The target was a cyclic nucleotide-binding domain protein from Alteromonadales. Its binding site combined helical surfaces with neighboring strands and loops, presenting both aromatic and acidic side chains.

Target sequence: MTVLSAFTPQSATELAIKPLWQYLLSLGAKPAALTPLLTQARILEPQPNELLLSQGEQQTSAYYVVDGIVRACHYAQEGTERCKEFYFEGELCFLYISWLKQEVAPYQLEAVTRCKLVQMPLSILDDAGMQGVQLALLKQQLLYKEQKEAFLLLNTPEQRYLYLLEHFPLWVARLTHAQLANYIGITAISLSRIRKRLQDSR

The binder was a 116-residue nanobody, numbered here sequentially along the chain rather than by an antibody convention.

Starting sequence: QVQLVESGGGLVRTGGSLRLSCAASGSIFSNNPVKWYRQAPGLQREWIATIYPSGSTDYASSVEGRFTGSRENEETVYLYLNNLEPEDTAVYYCEVYIKWEFQSYWGQGTQVTVSS

Computed backbone of the complex, before any changes:
């Protein structure tokens, strides 16, 4: 072993997992703890609406989004959906509650667009060399949820939509109006009325 | 604190080309998309391109085919502006959104002026 911390891809598979590898290093992974990715990671290219994790199943994998959009949804009786979250490029997608409590998935994970994903066994996070990664992921998740909660509590529906238009035009372009409404915590009807008001005001 | 610095703007004749760069401290670009915007005087800021951590890119229809984004490394991205027209005159900004901060960071901008 000539280089302990450097990742030099030797195959097409190693090149494909490089984004996940570099992501985990940036979160504090010990390089030796990443070695299992070389044999255990898989490249997936799901089509829109393809399932990555079914509601009620045991979660065994996480998915790094190289390209595309993934969502977490709860499907109630008769197919009524409630989307919990959207995951974009550069995110490691998995359900924290299932990971932390060791319980079956309360939501399903599915592709919104055609995606390119790197699938990894979730158990890789349990290695001693991944403690820095676990801490970083938990801190990031907590900060995100706290700030999104404040965003939802402190802003009117119109202010929330204007914020998306200003700061996240690609999300506005890539998600349906129903998905955007869900993300900012309003009904699709409420969003439609907001959009009409903004158009009528020129 | 995250800081972004754009450079590479300047004066160029119609049909000319420029290369803009966006530099950040640290490896912020390895995990976060970098977006390019422009703002002409008296107009709203306009999104024009996104460069994803993967190296994939998206473009606004107004610039597709003329502008090309690329990732140099984890600290630097480029935007190549080709076949410039006077309507491309604007201040060009890069932006990074950090989801876990629920916060966008912007550079100070670089001026591009296209003369007839």

All structures and outcomes described here were computed, not measured. In the starting model, the binder's CDR3 loop lay against target residues including Glu85, Glu91, Tyr144 and Phe168. CDR1 reached the target's Tyr23 and His167, CDR2 met Glu89, and the framework covered Pro169 and Leu170. Each variant was compared with the baseline, the best design up to that point.

The first variant combined E95Q and Y97L in CDR3. The binder's Glu95 had only grazed the target's His167, while Tyr97 had packed against Phe168 and Trp171. This binder was predicted to outperform the baseline by a wide margin, and it became the new baseline. Leu97 kept both aromatic partners, and Gln95 lightly touched the target's His167 and Pro169. Elsewhere, the binder's Phe102 gained contact with the target's Tyr183, although binder Asp58 came close to the like-charged target Asp67. Removing a charge near the interface or fitting a smaller side chain against the rings may have helped, but the two effects could not be separated.

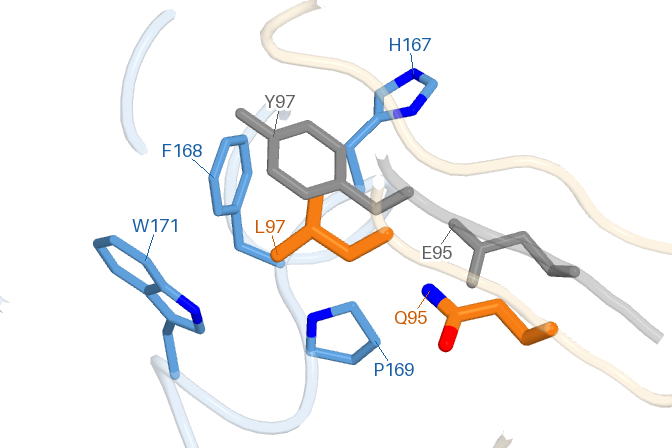
E95Q and Y97L, with old side chains in gray, new ones in orange, and the target's His167, Phe168, Pro169 and Trp171 in blue. These views use one predicted model apiece and draw its polar contacts as dashes; the text counts only contacts that most of the models share.

The mutation N31I replaced a CDR1 asparagine that had packed on the target's Tyr23 and hydrogen-bonded to Ser26. The modelled interface bound better, and the mutation was carried forward. Ile31 gave up the hydrogen bond but stayed against Tyr23. A branched hydrocarbon probably suited that ring better than an amide, and an exposed hydrogen bond is often worth little because water can replace it.

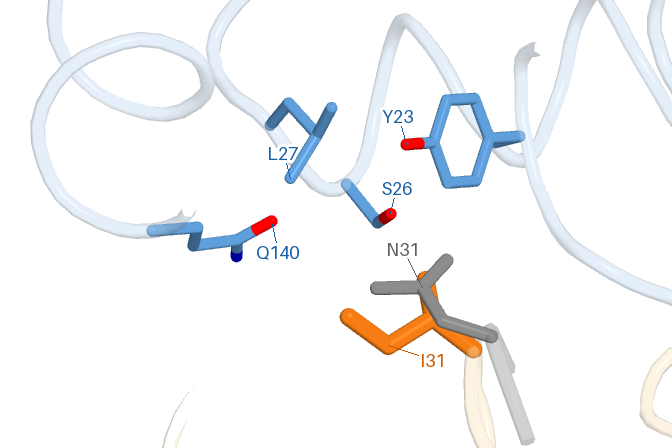
N31I beside the target's Tyr23, Ser26, Leu27 and Gln140.

L97F placed a ring where the binder's Leu97 had rested on the target's Phe168 and Trp171. Bearing this mutation, the binder was expected to bind less strongly, so leucine stayed. Phe97 touched the same residues, but the binder's Lys35 and Trp47 lost contact with the target's Leu170, and Trp100 lost its backbone hydrogen bond to the target's Tyr144. The larger side chain may have nudged the binder out of place, a reading consistent with the earlier gain when tyrosine was replaced.

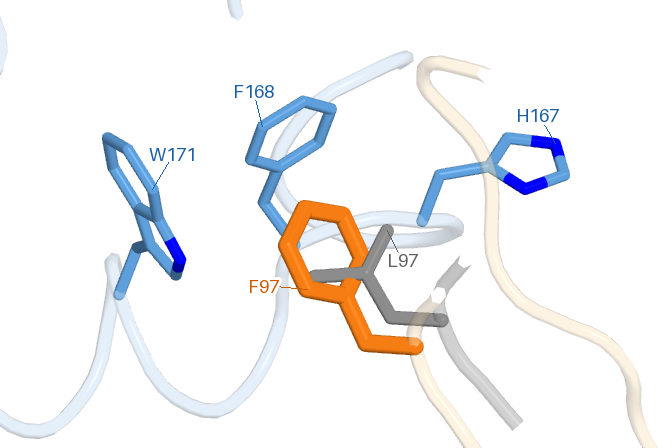
L97F with the target's His167, Phe168 and Trp171.

K35Y altered a CDR1 lysine that, in the baseline, packed on the target's Leu170. Predicted affinity stayed about the same, and the mutation was not adopted. Tyr35 also packed on Leu170, while the binder's Gln95 and Ser104 gained hydrogen bonds to the target's His167. These additions brought no evident benefit, and the lysine's charge appeared dispensable.

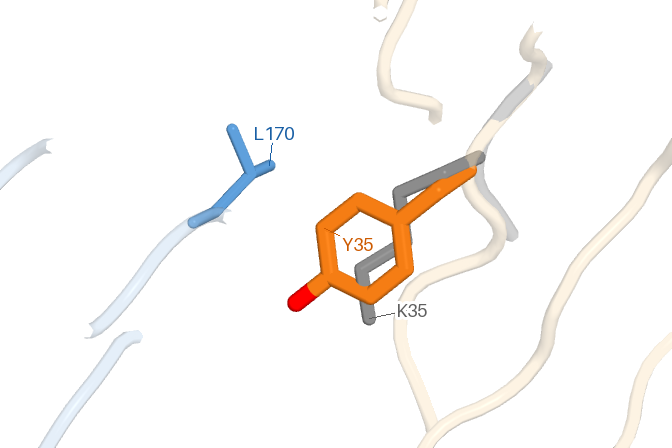
K35Y next to the target's Leu170.

The next variant paired K99W with F102Q in CDR3. The binder's Lys99 had formed salt bridges with the target's Glu85 and Glu91, hydrogen-bonded to the backbone of Phe86, and packed on Tyr144 and Trp171. The binder's Phe102 had nestled among the target's Tyr144, Gln147, Lys148, Phe151, Tyr163, Phe168 and Tyr183. In the prediction, this variant engaged the target far less tightly than the baseline and was set aside. It could not be placed reliably on the target. Losing either the charge pairing or the aromatic packing might have been responsible.

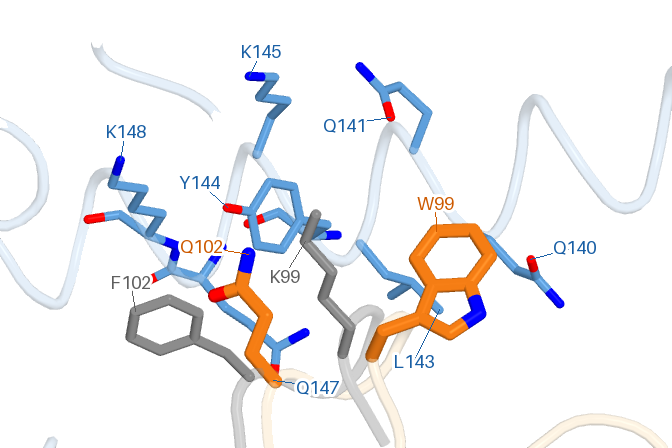
K99W and F102Q laid onto the earlier design's pose, near the target's Gln140, Tyr144, Gln147 and Lys148.

K99R with F102H changed the same salt-bridging lysine and pocket-filling phenylalanine, while retaining a positive charge and a ring. According to the prediction, the variant bound far worse, leaving the baseline unchanged. Again, no dependable binding arrangement emerged. Arginine's broad tip may not have fitted the space occupied by lysine, or histidine may have been too polar for the pocket.

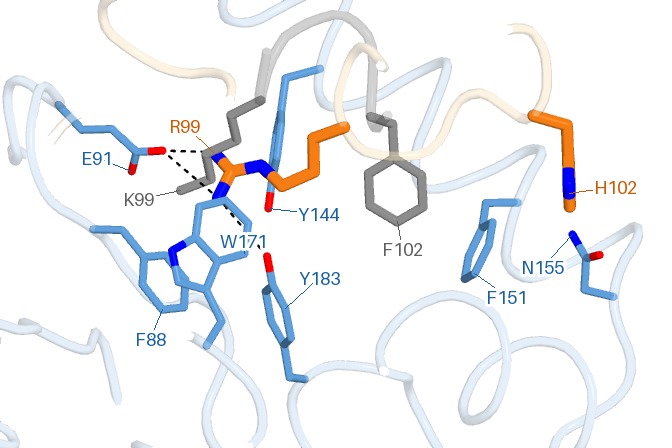
K99R and F102H with the target's Glu91, Tyr144, Phe151, Trp171 and Tyr183.

S30N and E101T changed binder residues that had only brushed the target, at Ser26 and Gln147 respectively. This binder was predicted to fall far short of the baseline, and neither mutation was kept. It adopted a different pose, in which Asn30 packed on the target's Tyr23 and hydrogen-bonded to the backbone of Gly90. Thr101 packed on the target's Gln147, and its backbone bonded to Tyr163. The contacts did not explain why the binder had moved.

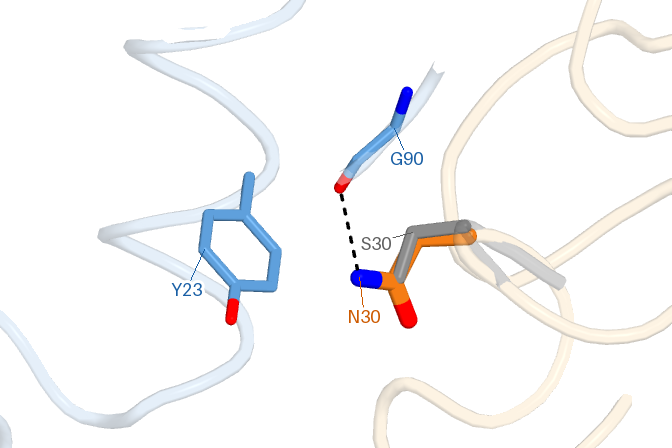
S30N near the target's Tyr23 and Gly90, with the old binder laid onto the new pose.

S104Y enlarged a CDR3 serine that had packed on the target's His167 and hydrogen-bonded to it through both its side chain and its backbone. The computed interface bound far worse, so serine was retained. The variant had no credible pose. Tyrosine probably could not fit where a small side chain had allowed the two chains to approach closely.

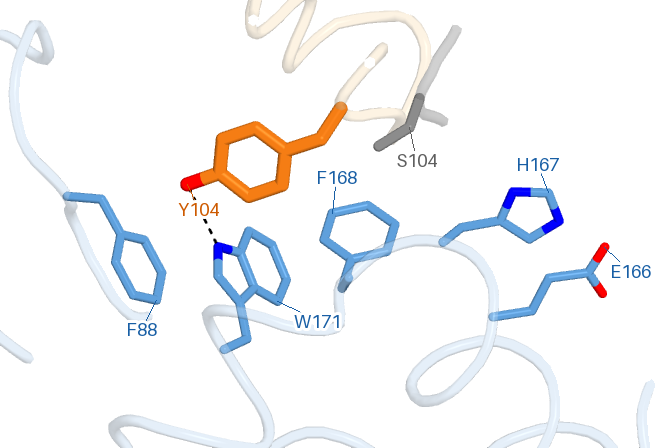
S104Y with the target's Glu166, His167, Phe168 and Trp171.

Q95H was combined with K99F. The binder's Gln95 had lain at the fringe of the target's His167 and Pro169, whereas Lys99 had paired with Glu85 and Glu91. With these mutations, the binder was expected to bind much less strongly, and the baseline stood. Its position on the target was uncertain. Phenylalanine could not replace the salt bridges, which offered a likely explanation, although His95 may also have contributed.

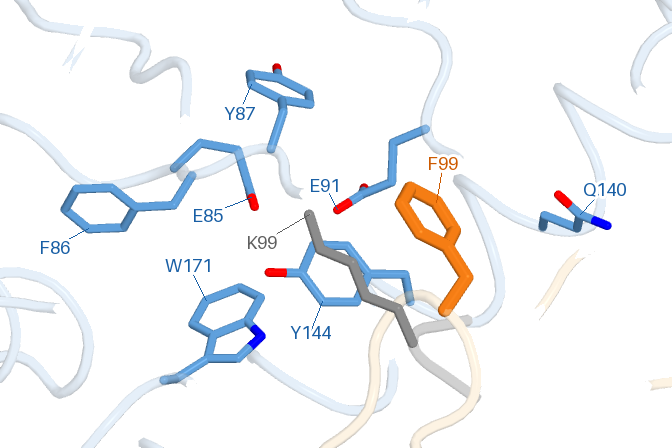
K99F laid onto the earlier design's pose, among the target's Glu85, Phe86, Glu91, Tyr144 and Trp171.

K35L returned to the binder lysine that lay against the target's Leu170. Predicted affinity was essentially unchanged, and lysine remained. Leu35 kept that contact, and the binder's Pro33 and Thr50 joined it on Leu170. However, binder Trp47 withdrew from Leu170, and Leu97 from the target's Trp171. As lysine, tyrosine and leucine performed alike, position 35 seemed to need little more than some nonpolar surface.

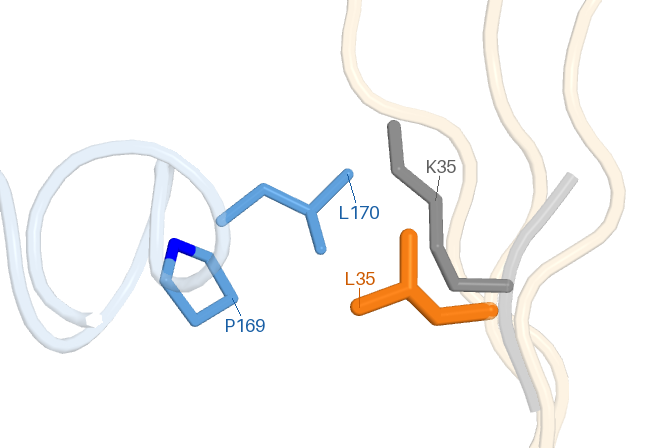
K35L beside the target's Pro169 and Leu170.

F102P and Q103L changed adjacent CDR3 residues. Besides filling its pocket, the binder's Phe102 had made a backbone hydrogen bond to the target's Tyr163, while Gln103 had only skimmed Tyr163 and His167. The variant was modelled as engaging the target far less tightly and was dropped. No trustworthy pose was found. Proline removes both the aromatic ring and the backbone NH and constrains the loop, making it the likelier cause, though it was not tested alone.

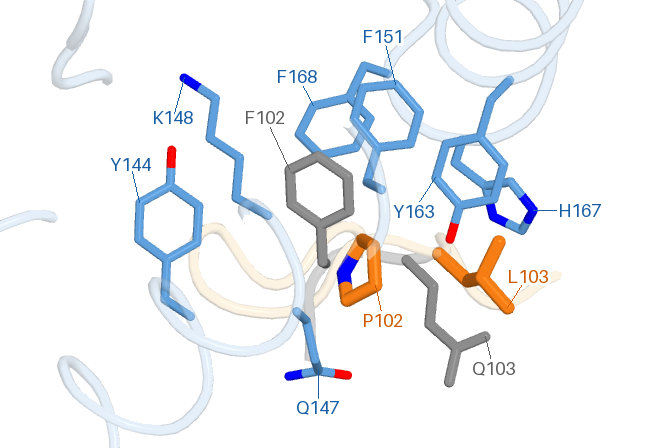
F102P and Q103L laid onto the earlier design's pose, with the target's Tyr144, Phe151, Tyr163 and His167.

Another variant joined S54T in CDR2 with F102L. The binder's Ser54 had packed on the target's Pro19, and Phe102 had occupied the pocket lined by Tyr144, Phe151 and Tyr163. The prediction put binding far below that of the baseline, which was kept. This complex also lacked a well-defined arrangement. Leucine may have been hydrophobic enough yet unable to fill the space like a flat ring, although an effect of Thr54 could not be excluded.

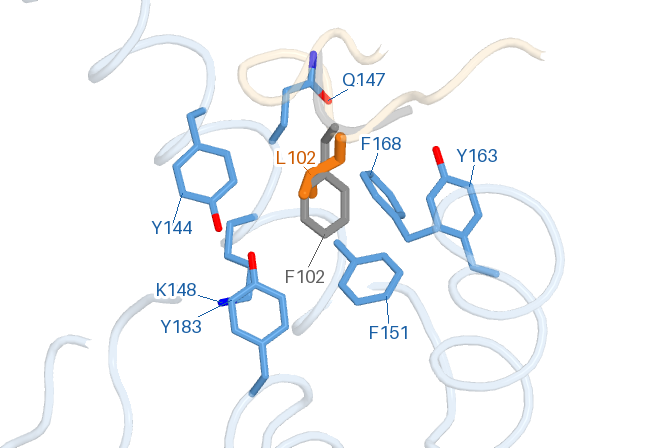
F102L among the target's Tyr144, Phe151, Tyr163, Phe168 and Tyr183.

Y52F and F102Y removed one hydroxyl group and added another. The binder's Tyr52, in CDR2, had packed on the target's Glu89, and Phe102 had sat in the aromatic pocket. This binder was predicted to perform far worse than the baseline and was not taken further. Phe52 still touched Glu89, and Tyr102 kept most of the pocket contacts while hydrogen-bonding to the target's Tyr183. However, binder Leu97 lost the target's Trp171, and binder Trp100 lost its backbone bond to Tyr144. The added hydroxyl may have displaced CDR3, or the less polar Phe52 may have suited its acidic surroundings poorly.

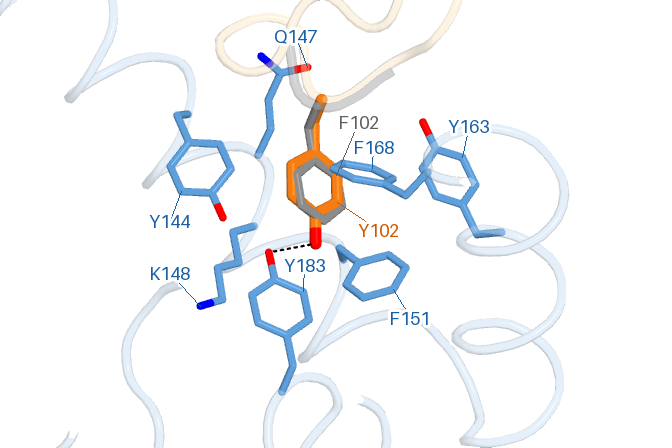
F102Y with the target's Tyr144, Phe151, Tyr163, Phe168 and Tyr183.

K99L, made alone, replaced the binder lysine that had bridged the target's Glu85 and Glu91 and bonded to the Phe86 backbone. The predicted interface bound far worse, and lysine was retained. No convincing pose remained. Leucine could mimic part of lysine's hydrocarbon stem but not its charged tip, which was probably essential. This result also showed that replacing Lys99 might by itself account for the losses in the earlier pairs that changed it.

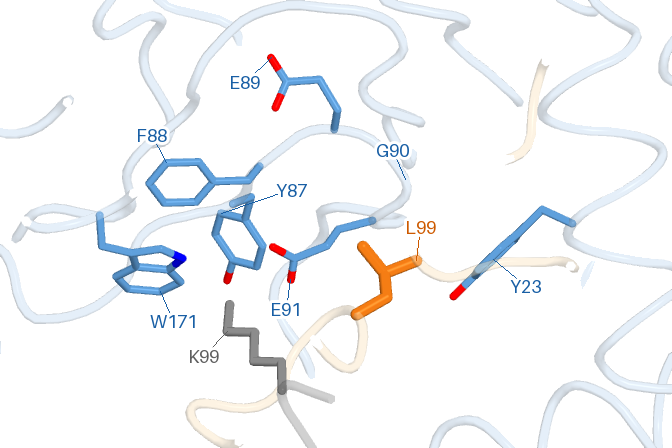
K99L laid onto the earlier design's pose, near the target's Tyr87, Glu89, Glu91 and Trp171.

Y52K was paired with W100S. The binder's Tyr52 had rested on the target's Glu89, while Trp100 had packed on Gln140 and used its backbone to hydrogen-bond to Tyr144 and Gln147. The variant was expected to bind more strongly and became the baseline. Lys52 kept the Glu89 contact and added a salt bridge to the target's Asp67. Ser100 preserved the tryptophan's contacts, suggesting that the large ring had been unnecessary. The binder's Ile31 and Pro33 also gained packing on the target's Ser26 and Glu89, respectively. The salt bridge was a plausible source of the improvement, but neither mutation was tested separately.

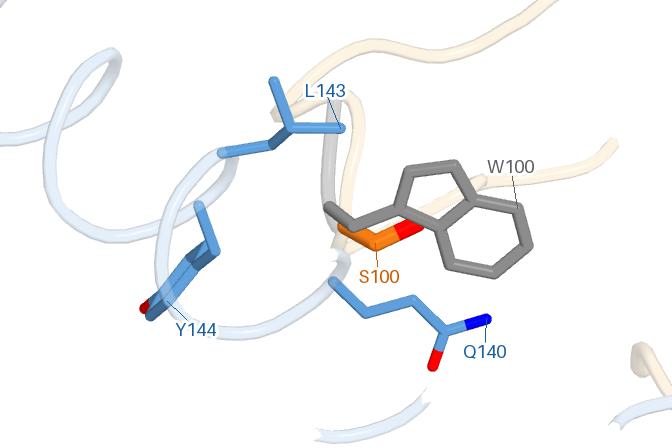
W100S with the target's Gln140, Leu143 and Tyr144.

This variant was the best design overall. It carried N31I, Y52K, E95Q, Y97L and W100S, had a confidently modelled interface, and was predicted to bind far better than the starting nanobody.

Final sequence: QVQLVESGGGLVRTGGSLRLSCAASGSIFSINPVKWYRQAPGLQREWIATIKPSGSTDYASSVEGRFTGSRENEETVYLYLNNLEPEDTAVYYCQVLIKSEFQSYWGQGTQVTVSS

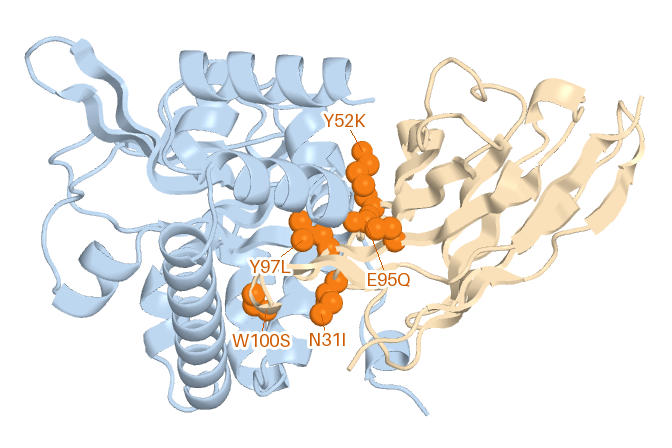
The whole final complex, with the target in pale blue, the binder in pale orange, and side chains that differ from the start as orange spheres.

The predictions favored an interface carried by CDR3, with lysine at binder position 99 meeting the target's Glu85 and Glu91, and phenylalanine at 102 filling the aromatic pocket. Every variant that changed either fared far worse, although position 102 was never changed alone. They also favored leucine at 97 against the target's Phe168 and Trp171, and a small serine at 104 beside His167. At position 100, the backbone bonds appeared to matter more than side-chain size.

Around this core, the predictions favored a hydrophobic residue at binder position 31 against the target's Tyr23. With less certainty, they supported a neutral residue at 95 and a positive charge at 52 near the target's Asp67 and Glu89. Position 35 was tolerant, while the framework's Tyr37, Trp47 and Trp106 covered the target's Pro169 and Leu170. The changes to avoid were added bulk at 97 or 104, loss of the charge at 99, and even conservative replacement of Lys99 or Phe102.